# Reshaping a nanobody against the manganese regulator MntR

The surface this nanobody covers on MntR, a manganese transport regulator from Eubacteriales, includes an exposed strand near the N-terminus, a glycine-rich turn, and helices that mix hydrophobic and charged side chains.

Target sequence: MKIYALGADYLEAVLVLQKKKGMVRSVDLARHMGFSKPSISHAVGVLKNGGFLTVDEDGYLHLTEDEREVAEKIYEKYIESQG

Starting nanobody: QVQLQESGGGSVQAGGSLTLSCAASGYTDSTKSIGWFRQAPGKENEGVAAITIRGGRTTYADSVKGRFTISRDNAKDTVYLRMNSLKPEDTAIYYCASYVIDIDVRLLYVYWGQGTQVTVSS

Co-folded model of the target and the binder:
């Protein structure tokens, strides 16, 4: 059994940017998180493969419905820890 | 712990069909989806298909849409990948993967098994 781990803050970042800008691309995610384009591309690929987001024909990222709920829970926990 | 066992791989001629099985156990509320990725020699891993545990929503790579179907049998804790109209380009080791989000530590975990070989000859 092999295992790989990725920060779930990528989902939170997509949610936050969606609320702020309405439409999000990988470059917006890279700028927001301060990560390199290759790191963002890899993370987006992992999330896409797991069914957590889709990338439309114009390159915009969309959280799937169930994963929007998960991202909101992650965001809520982050806000509580800042309190 | 999530445990994954792939089976159903084999050799088939182009245009043929195979169904892969993934016996998965150890699910928790944090387990969000089960899927398949594949690796051909000299190529990067490619996501193939995924199905969510809650709601059964499916996603597919563009390269397999219309040819592959992912499904889940809740009673048997088994995920299937039915592959039709197989092409030589589908030749790869296929891995079953489980996607787990732990909200408390803010990590996404991806677990995968040993893989099963699919070979499509022309």

All structures and binding changes here are computational predictions, not observations. Numbering runs sequentially along each chain, without an antibody scheme. Every substitution is in the nanobody, and each step starts from the best design so far.

At the start, the nanobody's CDR3 pairs with the target strand spanning K2 to L6 and leans against the helix carrying V70 to Y78. CDR1 and CDR2 meet the turn around target G50.

## 1. R106->L and L107->K

Problem: In CDR3, R106 forms a salt bridge with target E12 and packs against I74 and Y78, while L107 grazes the target strand. What happens if the charge moves along one position?

Solution: The variant scores below the starting design. L106 keeps the backbone hydrogen bond to target A8 but loses E12 and Y78, and K107 finds no charged partner. The lost arginine contacts are the likely cost.

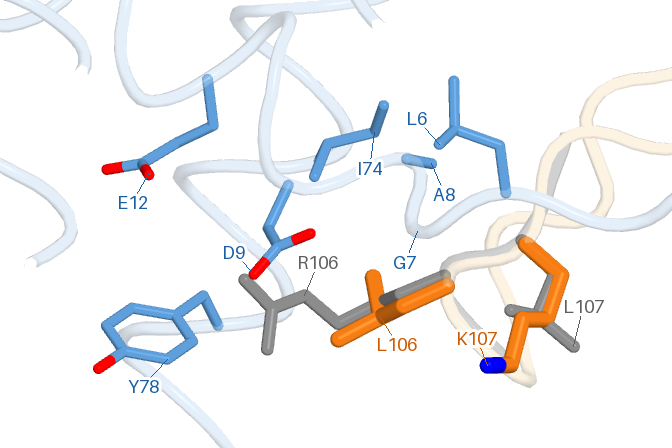
R106->L and L107->K near target A8, E12, I74 and Y78, with old side chains gray, new ones orange and target residues blue. These views use one predicted model apiece and draw its polar contacts as dashes; the text follows the consensus of the predictions, so the two can differ.

## 2. T52->K and Y109->F

Problem: T52 in CDR2 has no steady contact, and Y109 in CDR3 rests on target I3 and A5. How do lysine and phenylalanine compare?

Solution: The modelled interface improves, and both substitutions carry forward. K52 forms a salt bridge with target E67, as does the nanobody's R57. F109 packs as tyrosine did, so the new charge pairing is the likelier explanation.

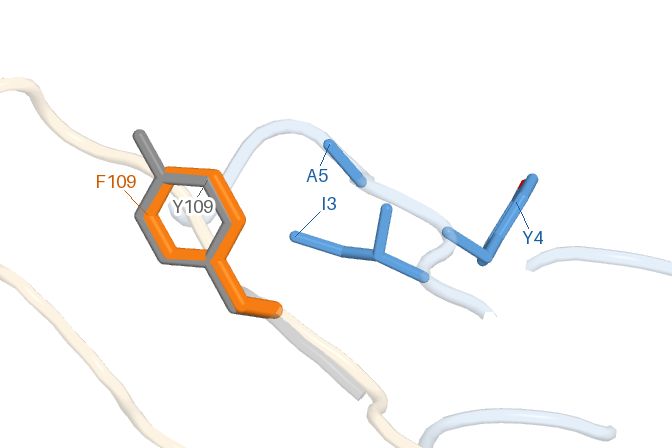
Y109->F beside target I3, Y4 and A5.

## 3. D104->G and V110->I

Problem: In CDR3, D104 pairs with target K77, and V110 lies against target Y4. What follows from removing one side chain and enlarging the other?

Solution: Predicted binding is about the same, and neither substitution is kept. G104 gives up the salt bridge, while I110 preserves valine's backbone bond and packing. The bridge may contribute little, unless isoleucine offsets its loss.

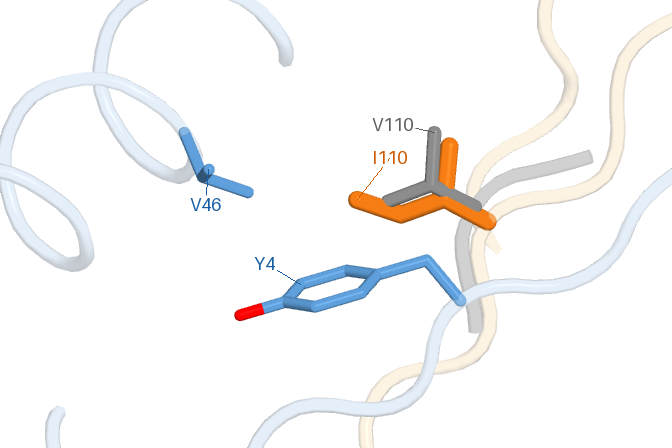
V110->I with target Y4 and V46.

## 4. K32->H, I103->Y and L108->I

Problem: K32 in CDR1 touches target F52, I103 meets target K73 and I74, and L108 lies on target L6 and F52. Do different shapes matter here?

Solution: The calculation favors this trio, which becomes the best design so far. H32 adds a hydrogen bond to target E67, Y103 extends to target V70 and K77, and I108 packs on target A8, L11 and F52. The nanobody's K52 also gains D66, although R57 leaves target T64. Fuller packing probably helps, but no substitution can be credited alone.

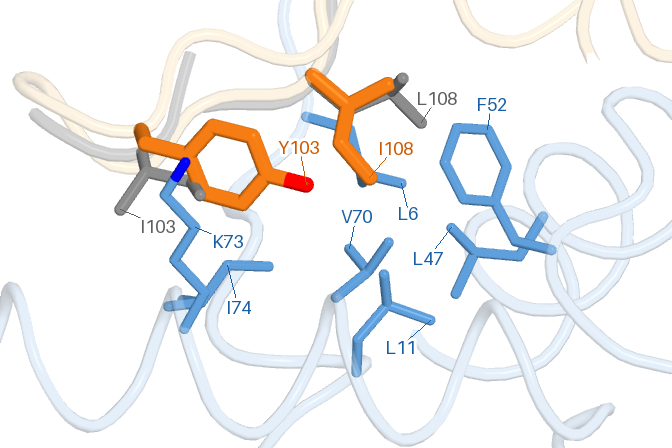
L108->I and I103->Y among target L6, L11, F52, V70, K73 and I74.

## 5. S33->N and I108->L

Problem: S33 in CDR1 hydrogen-bonds to the backbone of target G50, and I108 reaches target A8 and L11. Are asparagine and leucine equivalent?

Solution: The pair is predicted to impair binding. N33 keeps the hydrogen bond, but L108 returns to target L6 at the expense of A8 and L11. The nanobody's K52 also loses its bridge to E67. Isoleucine's branching may fit this patch better.

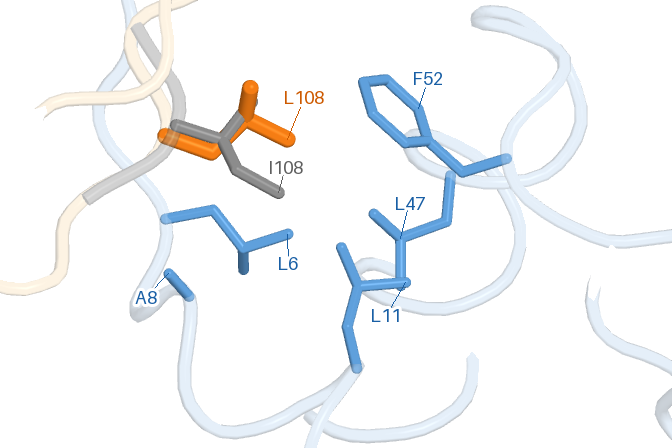
I108->L beside target L6, A8, L11 and F52.

## 6. H32->R and S33->A

Problem: H32 contacts target F52 and E67, while S33 bonds to target G50. What do arginine and alanine do here?

Solution: The modelled interface deteriorates sharply. R32 forms a salt bridge with target E67, but A33 has no hydroxyl for G50. The nanobody's K52 loses D66, and I108 slips off target F52. A new charge pair apparently cannot make up for a disturbed fit at the turn.

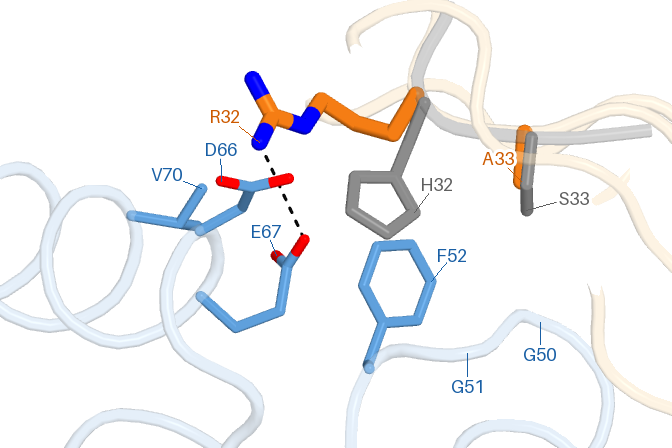
H32->R and S33->A near target G50, F52 and E67.

## 7. Y103->L, I108->L and F109->Y

Problem: Y103 spans target V70 to K77, I108 contacts target A8, L11 and F52, and F109 covers target I3 and A5. How do two leucines and a tyrosine fare?

Solution: They score below the best design so far. L103 and the neighboring I101 both lose target V70, and L108 again misses A8 and L11. Y109 retains its contacts, suggesting that thinner packing at the other positions is responsible.

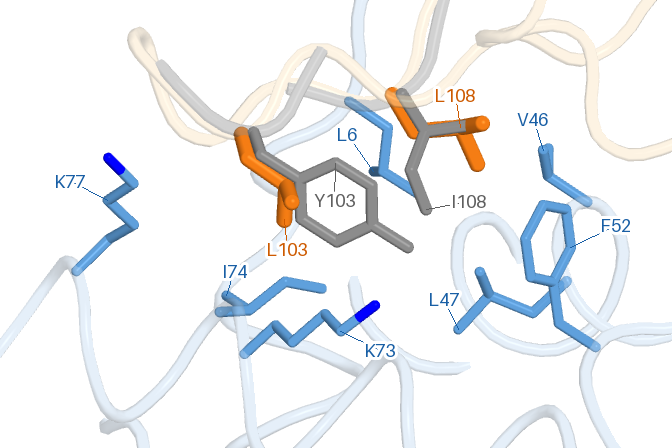
I108->L and Y103->L with target L6, F52, K73, I74 and K77.

## 8. K52->F and V110->L

Problem: The nanobody's K52 bridges to target D66 and E67, and V110 sits on target Y4. What is the effect of larger hydrophobic surfaces?

Solution: The calculation disfavors them. The new phenylalanine lies against target G51 and E67 but cannot form salt bridges. L110 keeps valine's contacts, so the missing positive charge is the more plausible cause.

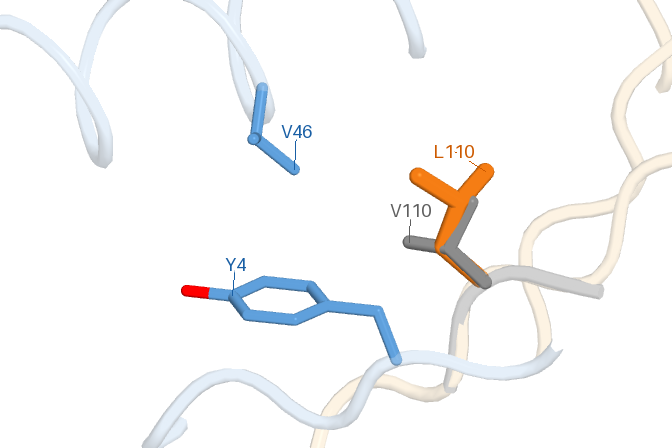
V110->L next to target Y4 and V46.

## 9. H32->F and Y103->D

Problem: H32 hydrogen-bonds to target E67, and Y103 lies along the helix bearing target K73 and K77. How do a nonpolar ring and an acid behave there?

Solution: Predicted binding weakens. F32 touches target F52 and E67 without a hydrogen bond, and D103 retains only K77. Despite the nearby lysines, aspartate forms no salt bridge and is probably too short and polar to replace the ring.

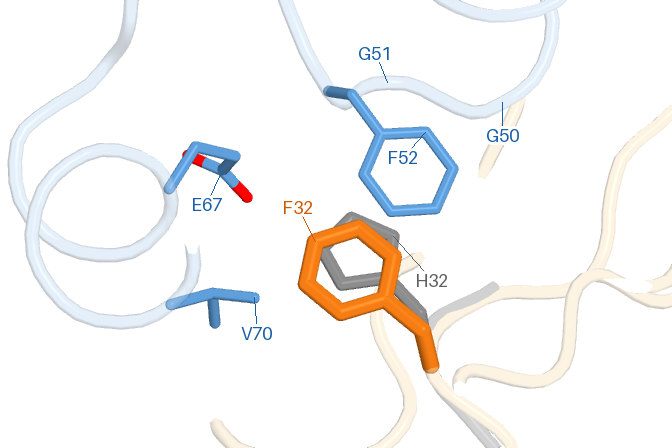
H32->F beside target G51, F52 and E67.

## 10. S33->D, F109->Y and Y111->D

Problem: S33 bonds to target G50, F109 covers target I3 and A5, and Y111 also touches I3. What does added polarity do?

Solution: This variant scores far below the best design so far. D33 loses the hydrogen bond, and although D111 still touches target I3, the nanobody's Y109 and W112 leave it. A charged aspartate cannot donate a hydrogen bond as serine does, and it probably makes a poor cover for a hydrophobic strand residue.

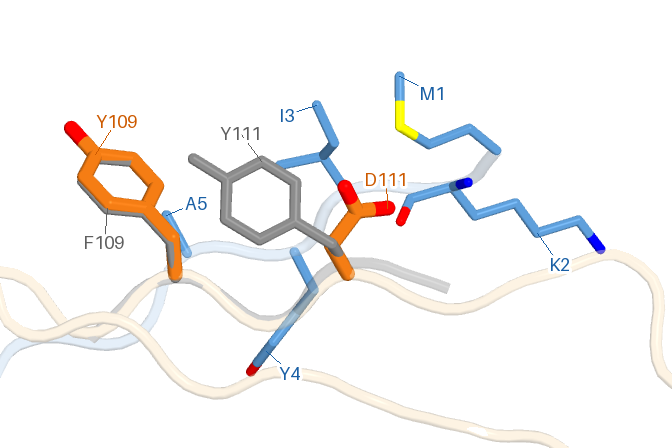
F109->Y and Y111->D along target M1 to A5.

## 11. K52->Y and D104->G

Problem: K52 pairs with target D66 and E67, and D104 with target K77. What happens when both become neutral?

Solution: The modelled interface deteriorates. Y52 hydrogen-bonds to target G51 and E67, while G104 makes no steady contact. Since D104->G appeared in step 3 with little net effect, losing lysine is the likelier problem.

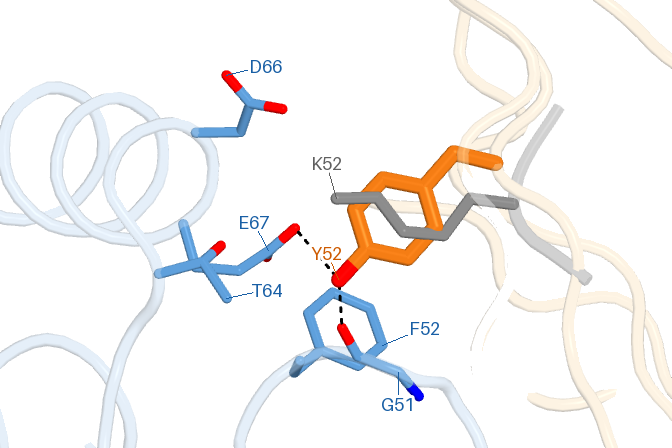
K52->Y near target G51, D66 and E67.

## 12. T28->D and A50->S

Problem: T28 in CDR1 has no steady contact, and A50 in CDR2 rests on target G50. How do aspartate and serine change things?

Solution: They are predicted to improve binding and join the best design so far. S50 hydrogen-bonds to the backbone of target N49. The nanobody's V48 also bonds to N49, and H32 to the backbone of target G51. A better-anchored turn may explain the gain, though an indirect effect of D28, still without steady contact, remains possible.

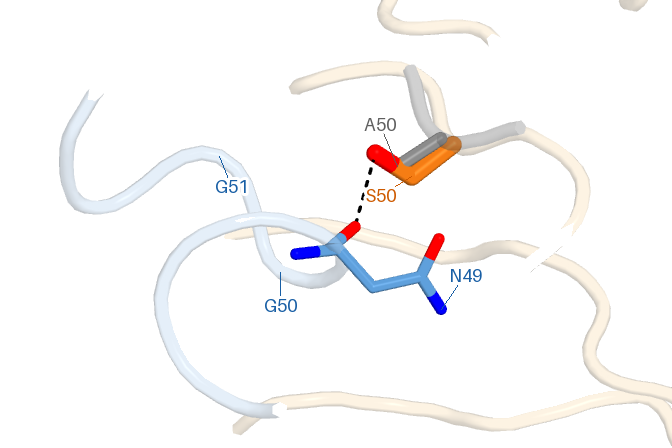
A50->S at target N49, G50 and G51.

## 13. H32->K and R106->T

Problem: H32 bonds to target G51 and E67, while R106 reaches target E12, K77 and Y78. Can lysine and threonine fill these roles?

Solution: The calculation strongly disfavors the pair. K32 keeps only its packing on target F52, and T106 contacts only target A8. Losing polar anchors at two separate sites probably accounts for the large drop.

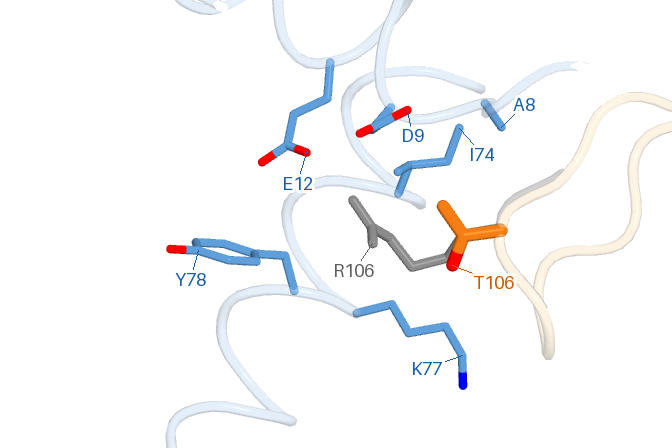
R106->T with target A8, E12, K77 and Y78.

## 14. H32->D, S50->T and Y111->I

Problem: H32 and S50 hydrogen-bond to the target's turn, and Y111 covers target M1 and I3. What do these replacements bring?

Solution: Predicted binding falls steeply. T50 and I111 preserve their contacts, but D32 loses histidine's hydrogen bonds and the adjacent S33 releases target G50. Placing a negative charge near target E67 is a likely contributor.

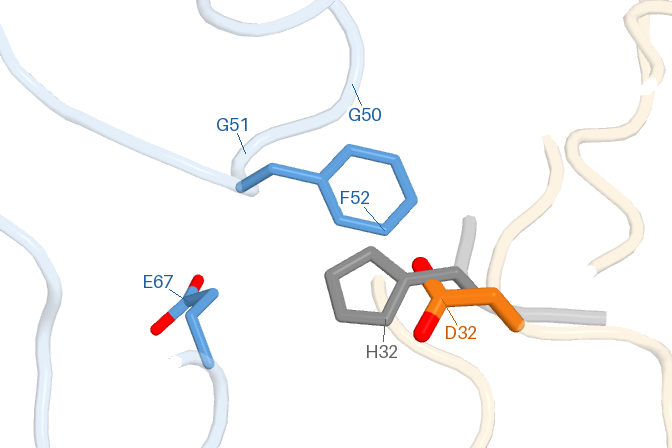
H32->D near target G50, G51, F52 and E67.

## 15. Y103->Q, R106->W and I108->V

Problem: Y103 lies on the target helix, R106 pairs with target E12, and I108 packs by target L11. How does CDR3 respond to changing all three?

Solution: The variant scores far below the best design so far. The model cannot place it reliably, so its contacts are unknown. Removing a ring, a charge and some hydrophobic bulk together may leave too little support.

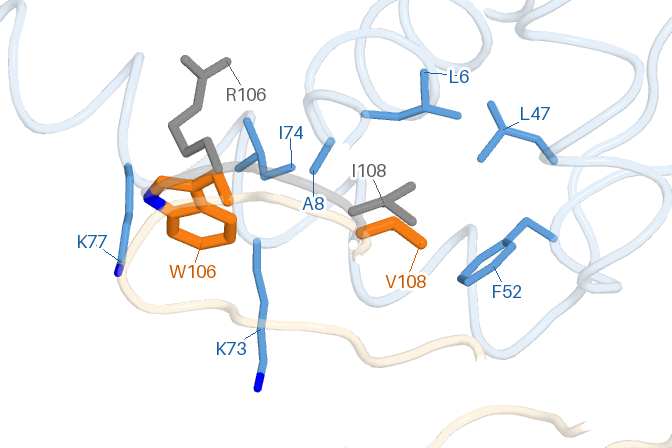
R106->W and I108->V near target L6, A8, F52, I74 and K77.

## 16. Y103->D and L107->M

Problem: Y103 contacts target V70, K73, I74 and K77, whereas L107 only brushes the strand. What do aspartate and methionine contribute?

Solution: The modelled interface deteriorates markedly. M107 settles on target A5, L6 and G7, but D103 again keeps only K77, which the nanobody's D104 and R106 both lose. As in step 9, shrinking position 103 seems to loosen the hold on the helix.

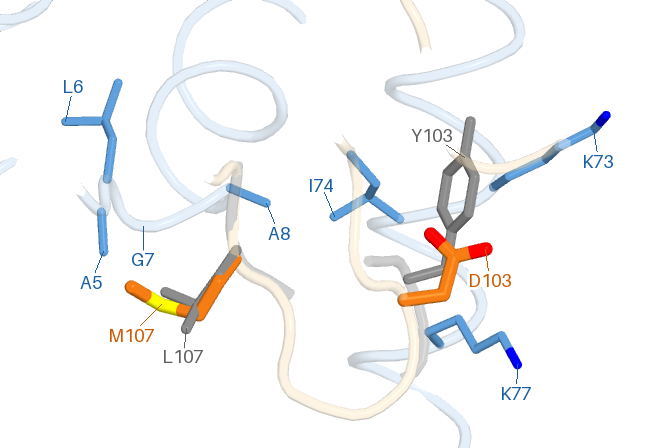
Y103->D and L107->M with target A5 to A8, K73, I74 and K77.

## 17. Y99->N, R106->P and F109->Y

Problem: In CDR3, Y99 contacts target N49, G50 and F52, R106 bonds to target A8 and E12, and F109 covers target I3 and A5. What do these substitutions do?

Solution: They are predicted to impair binding severely, and no reliable arrangement emerges. Proline lacks both arginine's charge and a backbone NH, while asparagine offers less packing surface than tyrosine. Either could contribute.

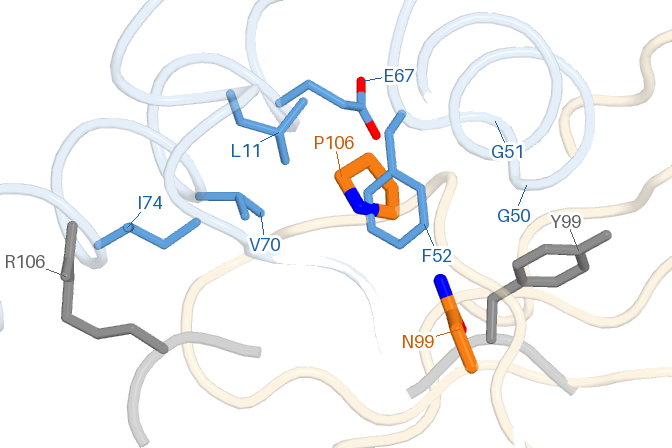
R106->P and Y99->N, laid onto the earlier design's pose, with target L11, G50, F52 and I74.

## 18. H32->G, I108->V and Y111->D

Problem: H32 and I108 both touch target F52, and Y111 lies over target M1 and I3. What is the effect of smaller residues?

Solution: The calculation heavily disfavors them and leaves the binding position uncertain. The combined loss of packing is a plausible cause, but there are no dependable contacts to confirm it.

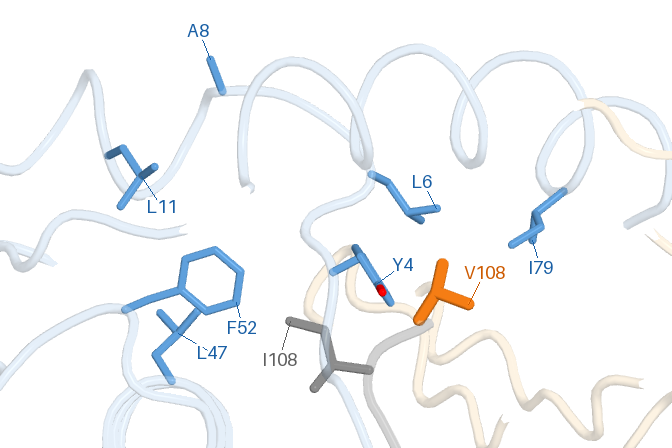
I108->V among target L6, A8, L11 and F52.

## The resulting design

The best design overall comes from step 12 and scores far above the start. It carries T28->D, K32->H, A50->S, T52->K, I103->Y, L108->I and Y109->F, and its interface is modelled with confidence.

Final nanobody: QVQLQESGGGSVQAGGSLTLSCAASGYDDSTHSIGWFRQAPGKENEGVASIKIRGGRTTYADSVKGRFTISRDNAKDTVYLRMNSLKPEDTAIYYCASYVIDYDVRLIFVYWGQGTQVTVSS

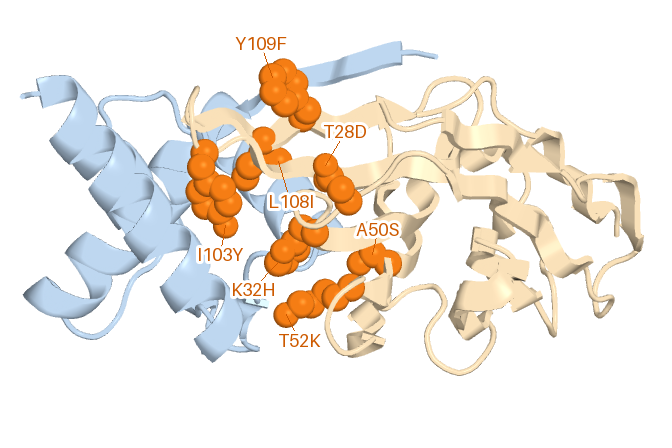
The final complex, with the target pale blue, the nanobody pale orange and side chains that differ from the start as orange spheres.

## What this target wants from a binder

Along the target's strand, the predictions favor backbone pairing through nanobody positions 108, 110 and 112, with aromatic cover from F109, Y111 and W112. Isoleucine at 108 reaches target A8, L11 and F52, and a broad ring at 103 covers the helix from target V70 to K77.

At the turn, they favor compact hydrogen-bond donors, namely the nanobody's H32, S33 and S50, with Y99 packed alongside. Positive charges belong opposite the target's acids: K52 at D66 and E67, R54 at E69, and R106 at E12. The salt bridge from D104 appears less important.

Because substitutions came in groups, these individual preferences remain inferences. The predictions argue against aspartate at 32, 33, 103 or 111, against neutral replacements for K52 or R106, and against trimming the side chains at 103 and 108.